A nanobody against an antitoxin from Eubacteriales

The target antitoxin: MGYFDEKFHKREKKYRRNYEIDDSLYVRLEQLSTVYDATITDLVNASLEHLIESEKISLYKKADNDFSVTHTLLIRESNLAGLEELKAKYGVSIYKLVNIAIRNALDES

The starting nanobody: QVQLVESGGGSVQAGGSLRLSCAASGRTFSIGQMAWFRQAPGKERENVAVINWSDGDTYYAESVKGRFTISRDNAKNTVYLQMNSLKPEDTAVYYCAAAGDDRFIQLYPGGYPYWGQGTQVTVSS

In silico complex, binder last:
């Protein structure tokens, strides 16, 4: 184990979560998953990591004709912990934080 | 251009109240939201409260919910922060901020182009 620790990084534990994602954002994620050859789970985890580090929380209202759909995602343990910290600090629901994270990442790419 | 001037800061004992005011001038018709931030010594500037100018929607930091109230007077282009049940932890410089966008409630400092110079609030135990 010490030898492999010097050569490789261990995979972080991931847990299943059901997140509601606004469909307008999910469609954009699907597009990017093709461009980057990355899974939706990869893109969401990267988006959450970025929000947790930056704390750039902008509360937006989704468009009247938008809707959200539940998606099952494997979320890294560090991102789960960071989301709970943001929820406690800002009083913003996990649903809103997830969608803000995705939107921030999409607008920056 | 928008200029912001805070007033109403001072010293108070724990459990007391203060009311901060922030008067906006200049191109005030372009304001979409106004906010209060605070910065304690050695800490990052943090959001306290936001009010959306068009619909009056509000946001409060968890640490101040139920104790602080943000309100506005459109005729005076002024926002207020009523601070009740003050604690020593509320000691900070309080800043007024304004942004033009009314589609979002901005919780981070980088979302605000206009700032006042700050007013000191000191809460002694």
């Amino acid at each position: 184990m010490g030898y492999f620790d010097e050569k490789f990084h261990k995979r972080e534990k991931k847990y299943r979560r059901n997140y509601e994602i606004d469909d307008s954002l999910y469609v954009r994620l699907e597009q990017l998953s093709t461009v980057y050859d990355a899974t939706i789970t990869d893109l969401v985890n990267a988006s959450l990591e970025h929000l947790i580090e930056s704390e750039k929380i902008s509360l937006y209202k989704k468009a009247d004709n938008d809707f959200s759909v539940t998606h099952t995602l494997l979320i890294r343990e560090s991102n789960l912990a960071g989301l709970e910290e943001l929820k406690a600090k800002y009083g913003v629901s996990i649903y809103k934080l997830v969608n803000i994270a995705i939107r921030n990442a999409l607008d920056e790419s | 251009q928008v200029q912001l001037v805070e007033s109403g800061g001072g010293s108070v004992q724990a459990g007391g109240s203060l009311r901060l005011s922030c008067a906006a001038s200049g191109r005030t018709f372009s304001i979409g939201q106004m906010a209060w931030f605070r910065q304690a010594p050695g800490k990052e500037r943090e959001n306290v409260a936001v009010i959306n100018w068009s619909d009056g929607d509000t946001y409060y930091a968890e640490s101040v919910k139920g104790r602080f109230t943000i309100s506005r007077d459109n005729a005076k282009n002024t926002v207020y922060l009523q601070m009740n049940s003050l604690k020593p932890e509320d000691t900070a410089v309080y800043y007024c901020a304004a942004a033009g966008d009314d589609r979002f409630i901005q919780l981070y400092p980088g979302g605000y182009p206009y700032w006042g110079q700050g007013t000191q609030v000191t809460v002694s135990s």

The site ran along the target's Glu55 to Lys61, including a short strand from Ser58 to Tyr60, and took in Ala88 to Val92 and Arg103. Both chains are numbered sequentially, with no antibody numbering scheme. At the start, the binder's CDR3 lay along that strand, with residues 104 to 108 in contact. From CDR2, Asp55 made a salt bridge with target Lys61, and Tyr59 reached target Leu59 and Tyr90.

Every structure and outcome here was predicted by computer, and none was measured. Each trial made one swap in the binder and was compared with the reference, the best design up to that point.

1. The short version for F104M: likely better binding. In CDR3, phenylalanine had rested against target Ser58, Tyr60 and Arg103. Methionine kept the first two and let go of the arginine. Its flexible chain may have fitted more easily than a rigid ring, though the contacts alone did not explain the gain. This became the reference.

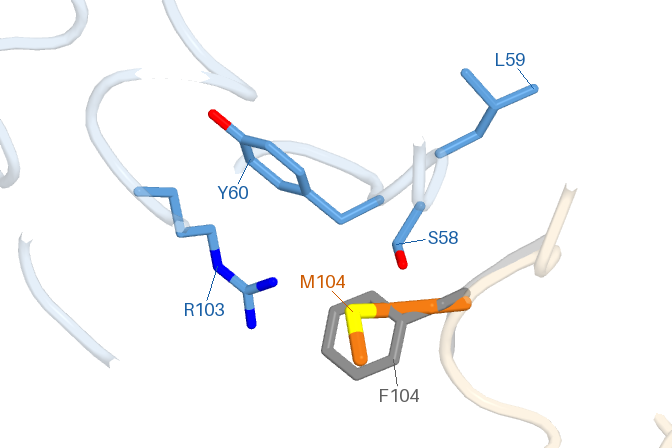
F104M beside target Ser58, Leu59, Tyr60 and Arg103, with the old side chain gray, the new one orange and the target's residues blue. Each close-up shows one of several predicted models, with close polar atoms joined by dashes; the description keeps to bonds found in a majority of the models.

2. Relative to the reference, I105M made the nanobody a better predicted binder. Both residues lay against target Leu59 and shared a backbone hydrogen bond with it, while binder Met104 and Gln106 lost their hold on target Ser58. Perhaps the longer, unbranched chain settled better on the leucine. Met105 joined Met104 in the reference.

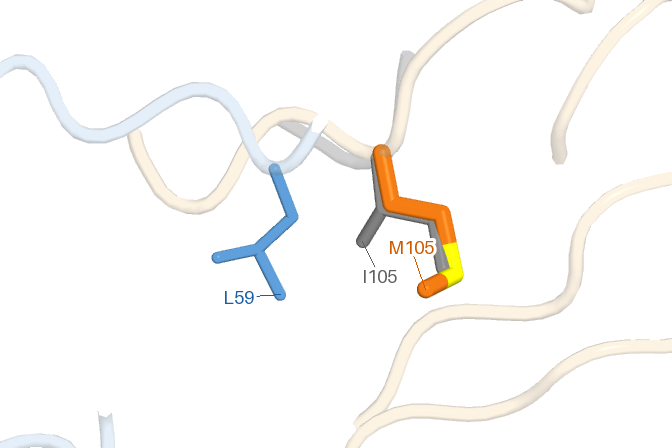
I105M beside target Leu59.

3. Versus the reference, N52R was predicted to bind worse. The CDR2 asparagine had no lasting contact, and arginine brought a positive charge close to target Lys61. The binder's Asp55 salt bridge and Met105 packing disappeared, although both Ser58 contacts with the target returned. Repulsion was a plausible cause, and Asn52 stayed.

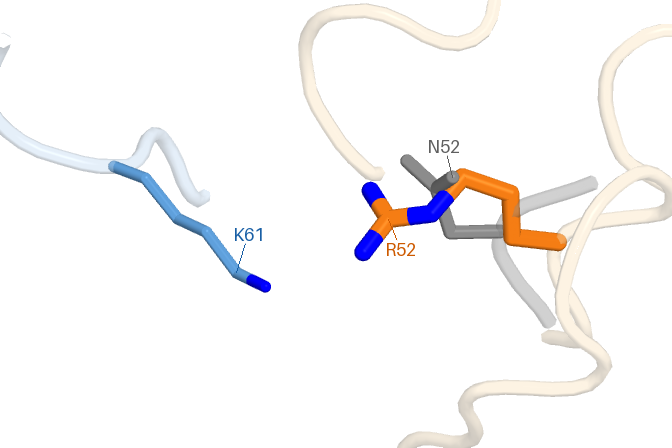
N52R beside target Lys61.

4. For R103Y, the forecast was weaker binding. This CDR3 arginine only grazed target Leu59, Tyr60 and Lys61. Tyrosine did likewise and also brushed the target's own Arg103, while the two contacts with target Ser58 came back. Nothing there explained the decline. The binder kept its arginine.

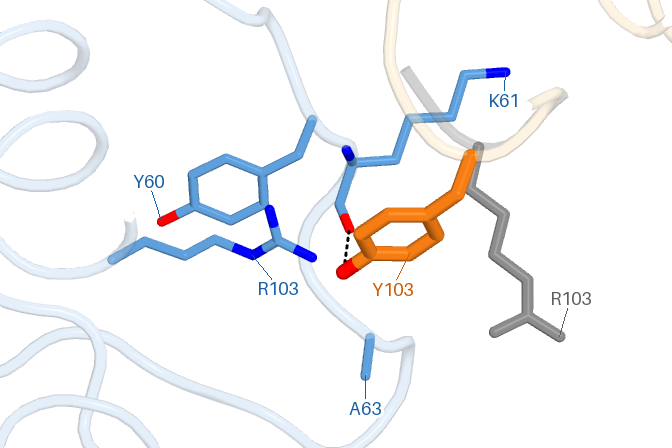
R103Y with target Tyr60, Lys61, Ala63 and Arg103.

5. L107S made the nanobody a far poorer predicted binder than the reference. In CDR3, leucine had nestled against target Ile57 and Leu59, with a backbone hydrogen bond to Ile57. With serine, no reliable bound structure emerged. A small polar group presumably could not cover that greasy patch.

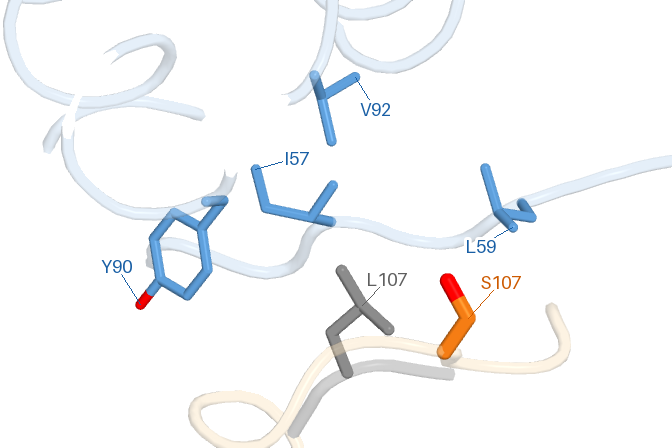
L107S with target Ile57, Leu59, Tyr90 and Val92.

6. Against the reference, L107F was expected to bind far worse. Phenylalanine was hydrophobic, like the leucine on target Ile57 and Leu59, yet the complex could not be modelled with confidence. That suggested shape mattered too, with the ring perhaps too broad. Leu107 stayed.

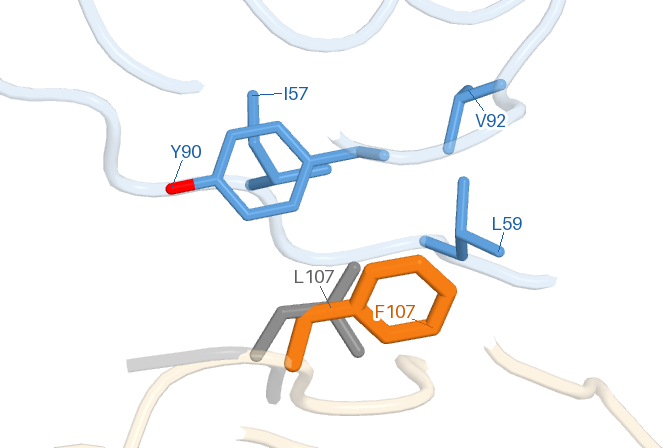
L107F with target Ile57, Leu59, Tyr90 and Val92.

7. The short version for Y59W: likely worse binding. The CDR2 tyrosine had leaned on target Leu59 and hydrogen-bonded to the backbone of target Tyr90. Tryptophan did both and added packing against Tyr90, and binder Gln106 regained its hydrogen bond. The contacts left the loss unexplained, and the tyrosine was retained.

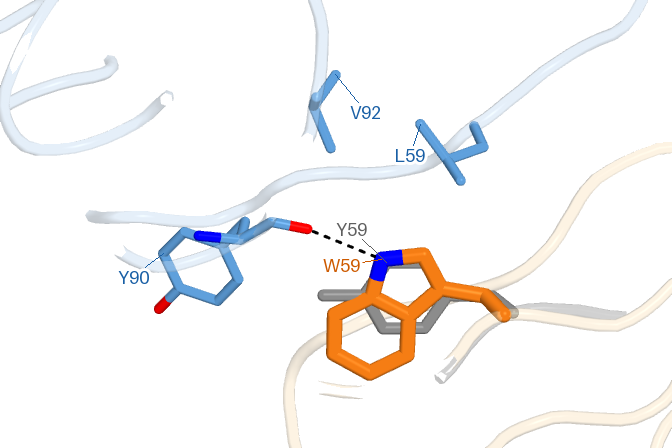
Y59W with target Leu59, Tyr90 and Val92.

8. Y108E left the nanobody a much poorer binder in the prediction. This CDR3 tyrosine had lain against target Lys56 and Ile57. Glutamate might have paired with the lysine, but no trustworthy pose was found. Charge apparently could not stand in for the ring's broad surface.

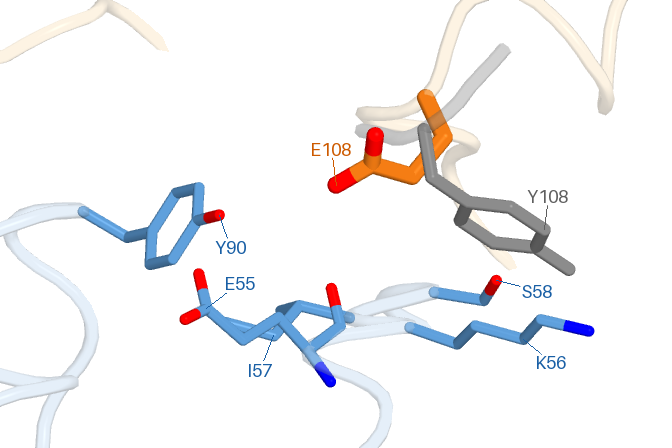
Y108E with target Glu55, Lys56, Ile57, Ser58 and Tyr90.

9. Versus the reference, L107P was computed to bind far worse. The variant had no dependable placement on the target. Proline lacks a backbone NH and restricts the chain, so it may have disrupted both leucine's hydrogen bond to target Ile57 and its side-chain packing.

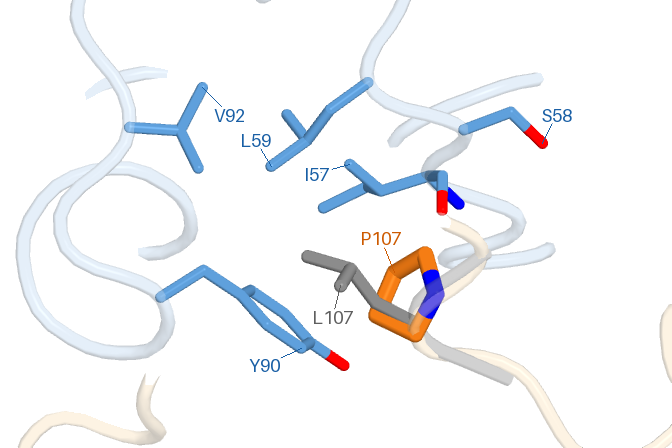
L107P, laid onto the earlier design's pose, with target Ile57, Ser58, Leu59, Tyr90 and Val92.

10. For L107I, the prediction was much weaker binding. Isoleucine preserved leucine's contacts and also reached target Tyr90. Elsewhere, binder Glu44 bridged to target Lys89 and the contacts with target Ser58 returned, but binder Met105 came off target Leu59. Branching nearer the backbone may have shifted the loop unfavorably.

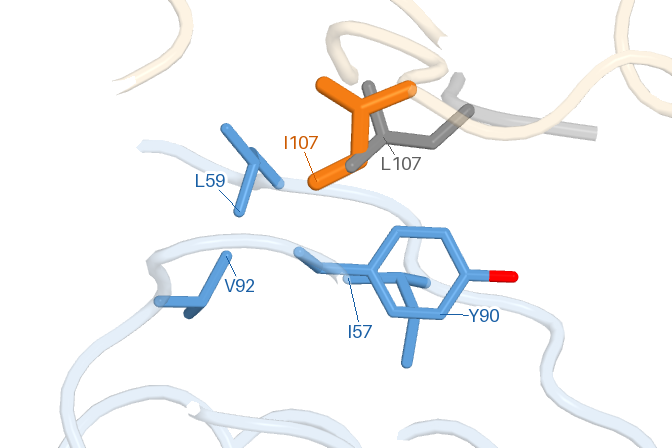
L107I with target Ile57, Leu59, Tyr90 and Val92.

11. Relative to the reference, M105N gave a far poorer predicted binder. Methionine had covered target Leu59 and bonded to its backbone, whereas asparagine yielded no convincing complex. A short polar amide was probably a bad partner for the leucine.

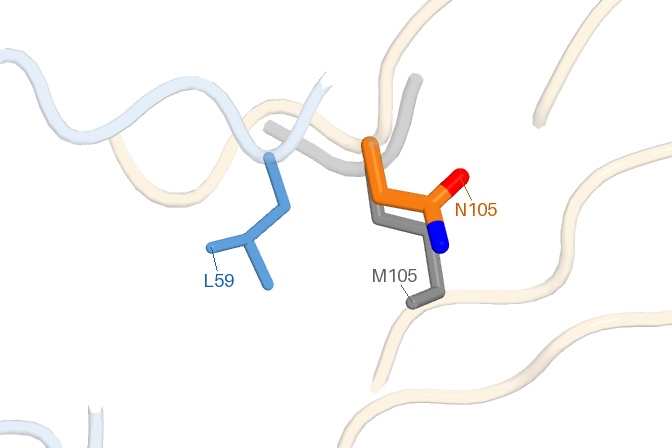
M105N beside target Leu59.

12. M105S was modelled as binding far worse than the reference. Serine kept the backbone hydrogen bond with target Leu59 but lost the side-chain packing. This suggested that the backbone link was insufficient without hydrophobic cover. Met105 stayed.

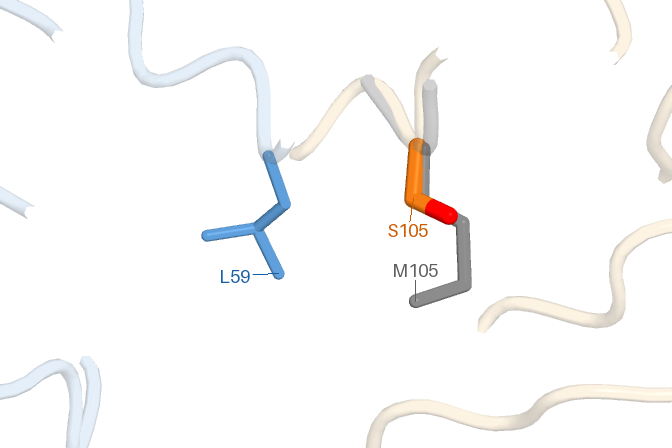
M105S beside target Leu59.

13. The short version for Y108S: likely much worse binding. With the ring that had rested on target Lys56 and Ile57 gone, the binder's position became uncertain. Since neutral serine fared badly just as glutamate had, the missing ring seemed the common cause.

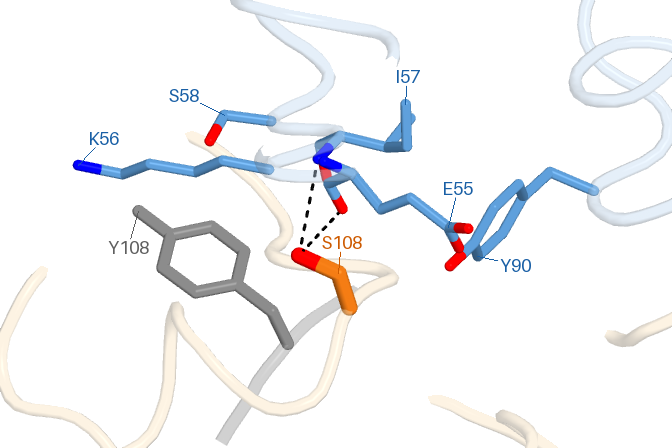
Y108S with target Glu55, Lys56, Ile57, Ser58 and Tyr90.

14. L107M made the nanobody a far weaker predicted binder. Methionine held all of leucine's contacts and extended to target Val92, while binder Met104 regained target Ser58. The contacts offered no reason for the drop, but together the swaps here pointed to a need for leucine's particular shape.

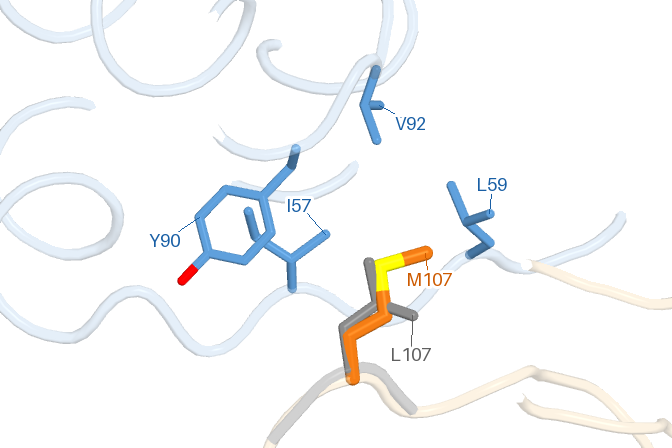
L107M with target Ile57, Leu59, Tyr90 and Val92.

15. Versus the reference, Y59I was predicted to bind far worse. Isoleucine still touched target Leu59 but had no group to hydrogen-bond with the backbone of target Tyr90. Binder Met105 also lost its packing, and a new salt bridge from binder Glu44 to target Lys89 evidently did not compensate.

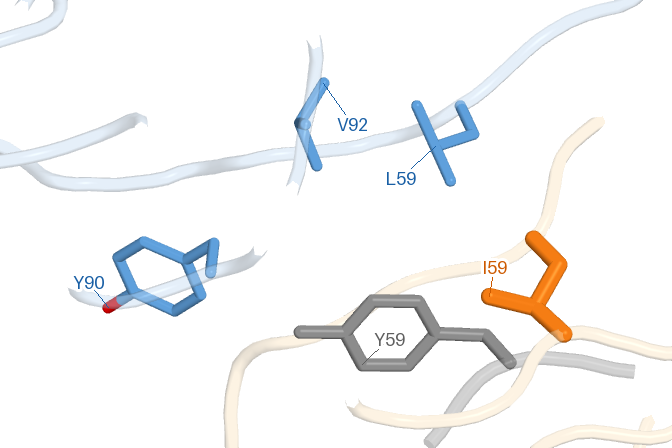
Y59I with target Leu59, Tyr90 and Val92.

16. For Q106L, the expectation was weaker binding. In the reference, this CDR3 glutamine only skimmed target Ile57 and Ser58, and leucine did no more, though binder Met104 recovered its contact with Ser58. A greasy side chain may have been a poor neighbor for the serine hydroxyl. The swap was dropped.

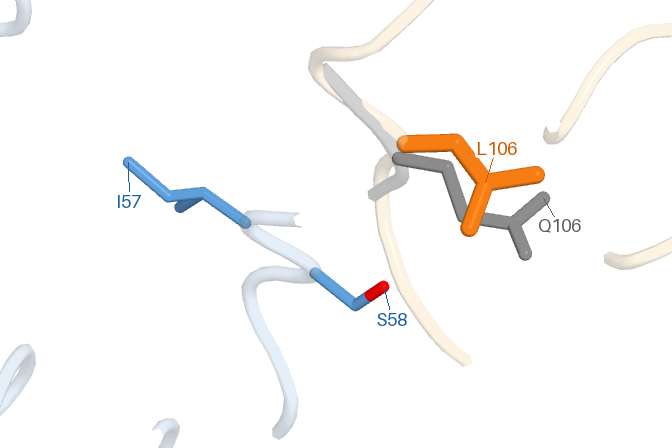
Q106L beside target Ile57 and Ser58.

17. Relative to the reference, Y59S gave a poorer predicted binder. Serine scarcely reached target Leu59 and lost the bond to target Tyr90. Binder Lys65 gained a hydrogen bond to the backbone of target Gly91, which may have helped make this loss smaller than isoleucine's. Tyr59 remained in the binder.

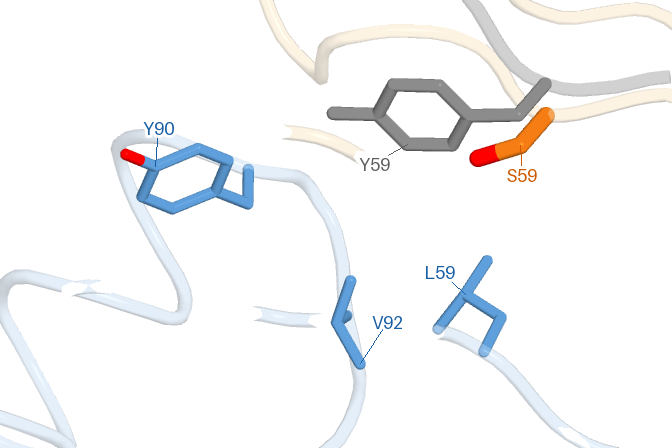
Y59S with target Leu59, Tyr90 and Val92.

18. Versus the reference, Q106D was predicted to bind better. Glutamine's glancing contact gave way to a hydrogen bond with target Ser58. The short carboxylate was plausibly well placed to accept it, and its charge may have suited a stretch flanked by target Lys56 and Lys61. Asp106 was carried forward.

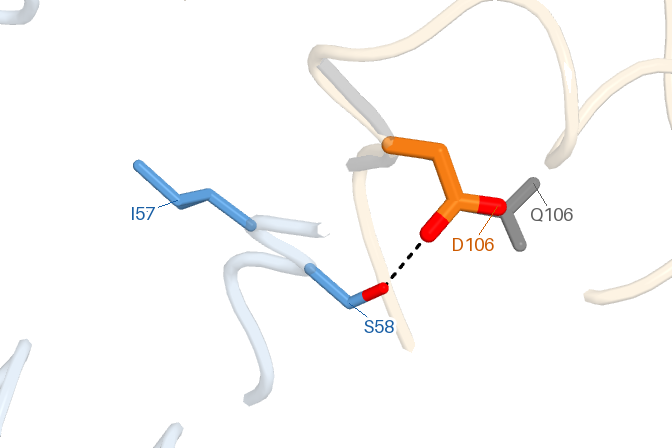
Q106D beside target Ile57 and Ser58.

The best design combined F104M, I105M and Q106D. It was predicted to bind far better than the start, with a confidently modelled interface.

Its sequence: QVQLVESGGGSVQAGGSLRLSCAASGRTFSIGQMAWFRQAPGKERENVAVINWSDGDTYYAESVKGRFTISRDNAKNTVYLQMNSLKPEDTAVYYCAAAGDDRMMDLYPGGYPYWGQGTQVTVSS

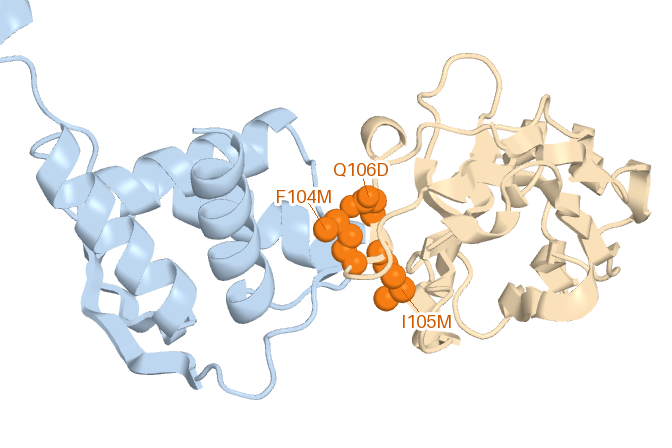
The whole final complex, with the target pale blue, the binder pale orange and the side chains that differ from the start as orange spheres.

So what did this target want? The predictions favored a CDR3 lying along its strand, with backbone hydrogen bonds from binder positions 105 and 107 to target Leu59 and Ile57. Position 105 did best with a long hydrophobic methionine, and position 107 with leucine, where even close relatives were costly. Around those, the predictions favored methionine at 104 against target Tyr60, aspartate at 106 for target Ser58, and the tyrosine ring at 108 over target Lys56 and Ile57.

In CDR2, they favored tyrosine at 59, which offered both packing and a hydrogen bond. In the final model, binder Asp55 and Asp57 both formed salt bridges with target Lys61, and framework Glu62 rested on target Gly91, though none of the three was varied.

The predictions argued against arginine at binder position 52 near that lysine, tyrosine at 103, leucine at 106, polar replacements at 105 or 108, and any of the substitutes tried at 59 or 107. Extra contacts often came with weaker predicted binding, so the fit of each side chain seemed to matter more than how many residues it touched.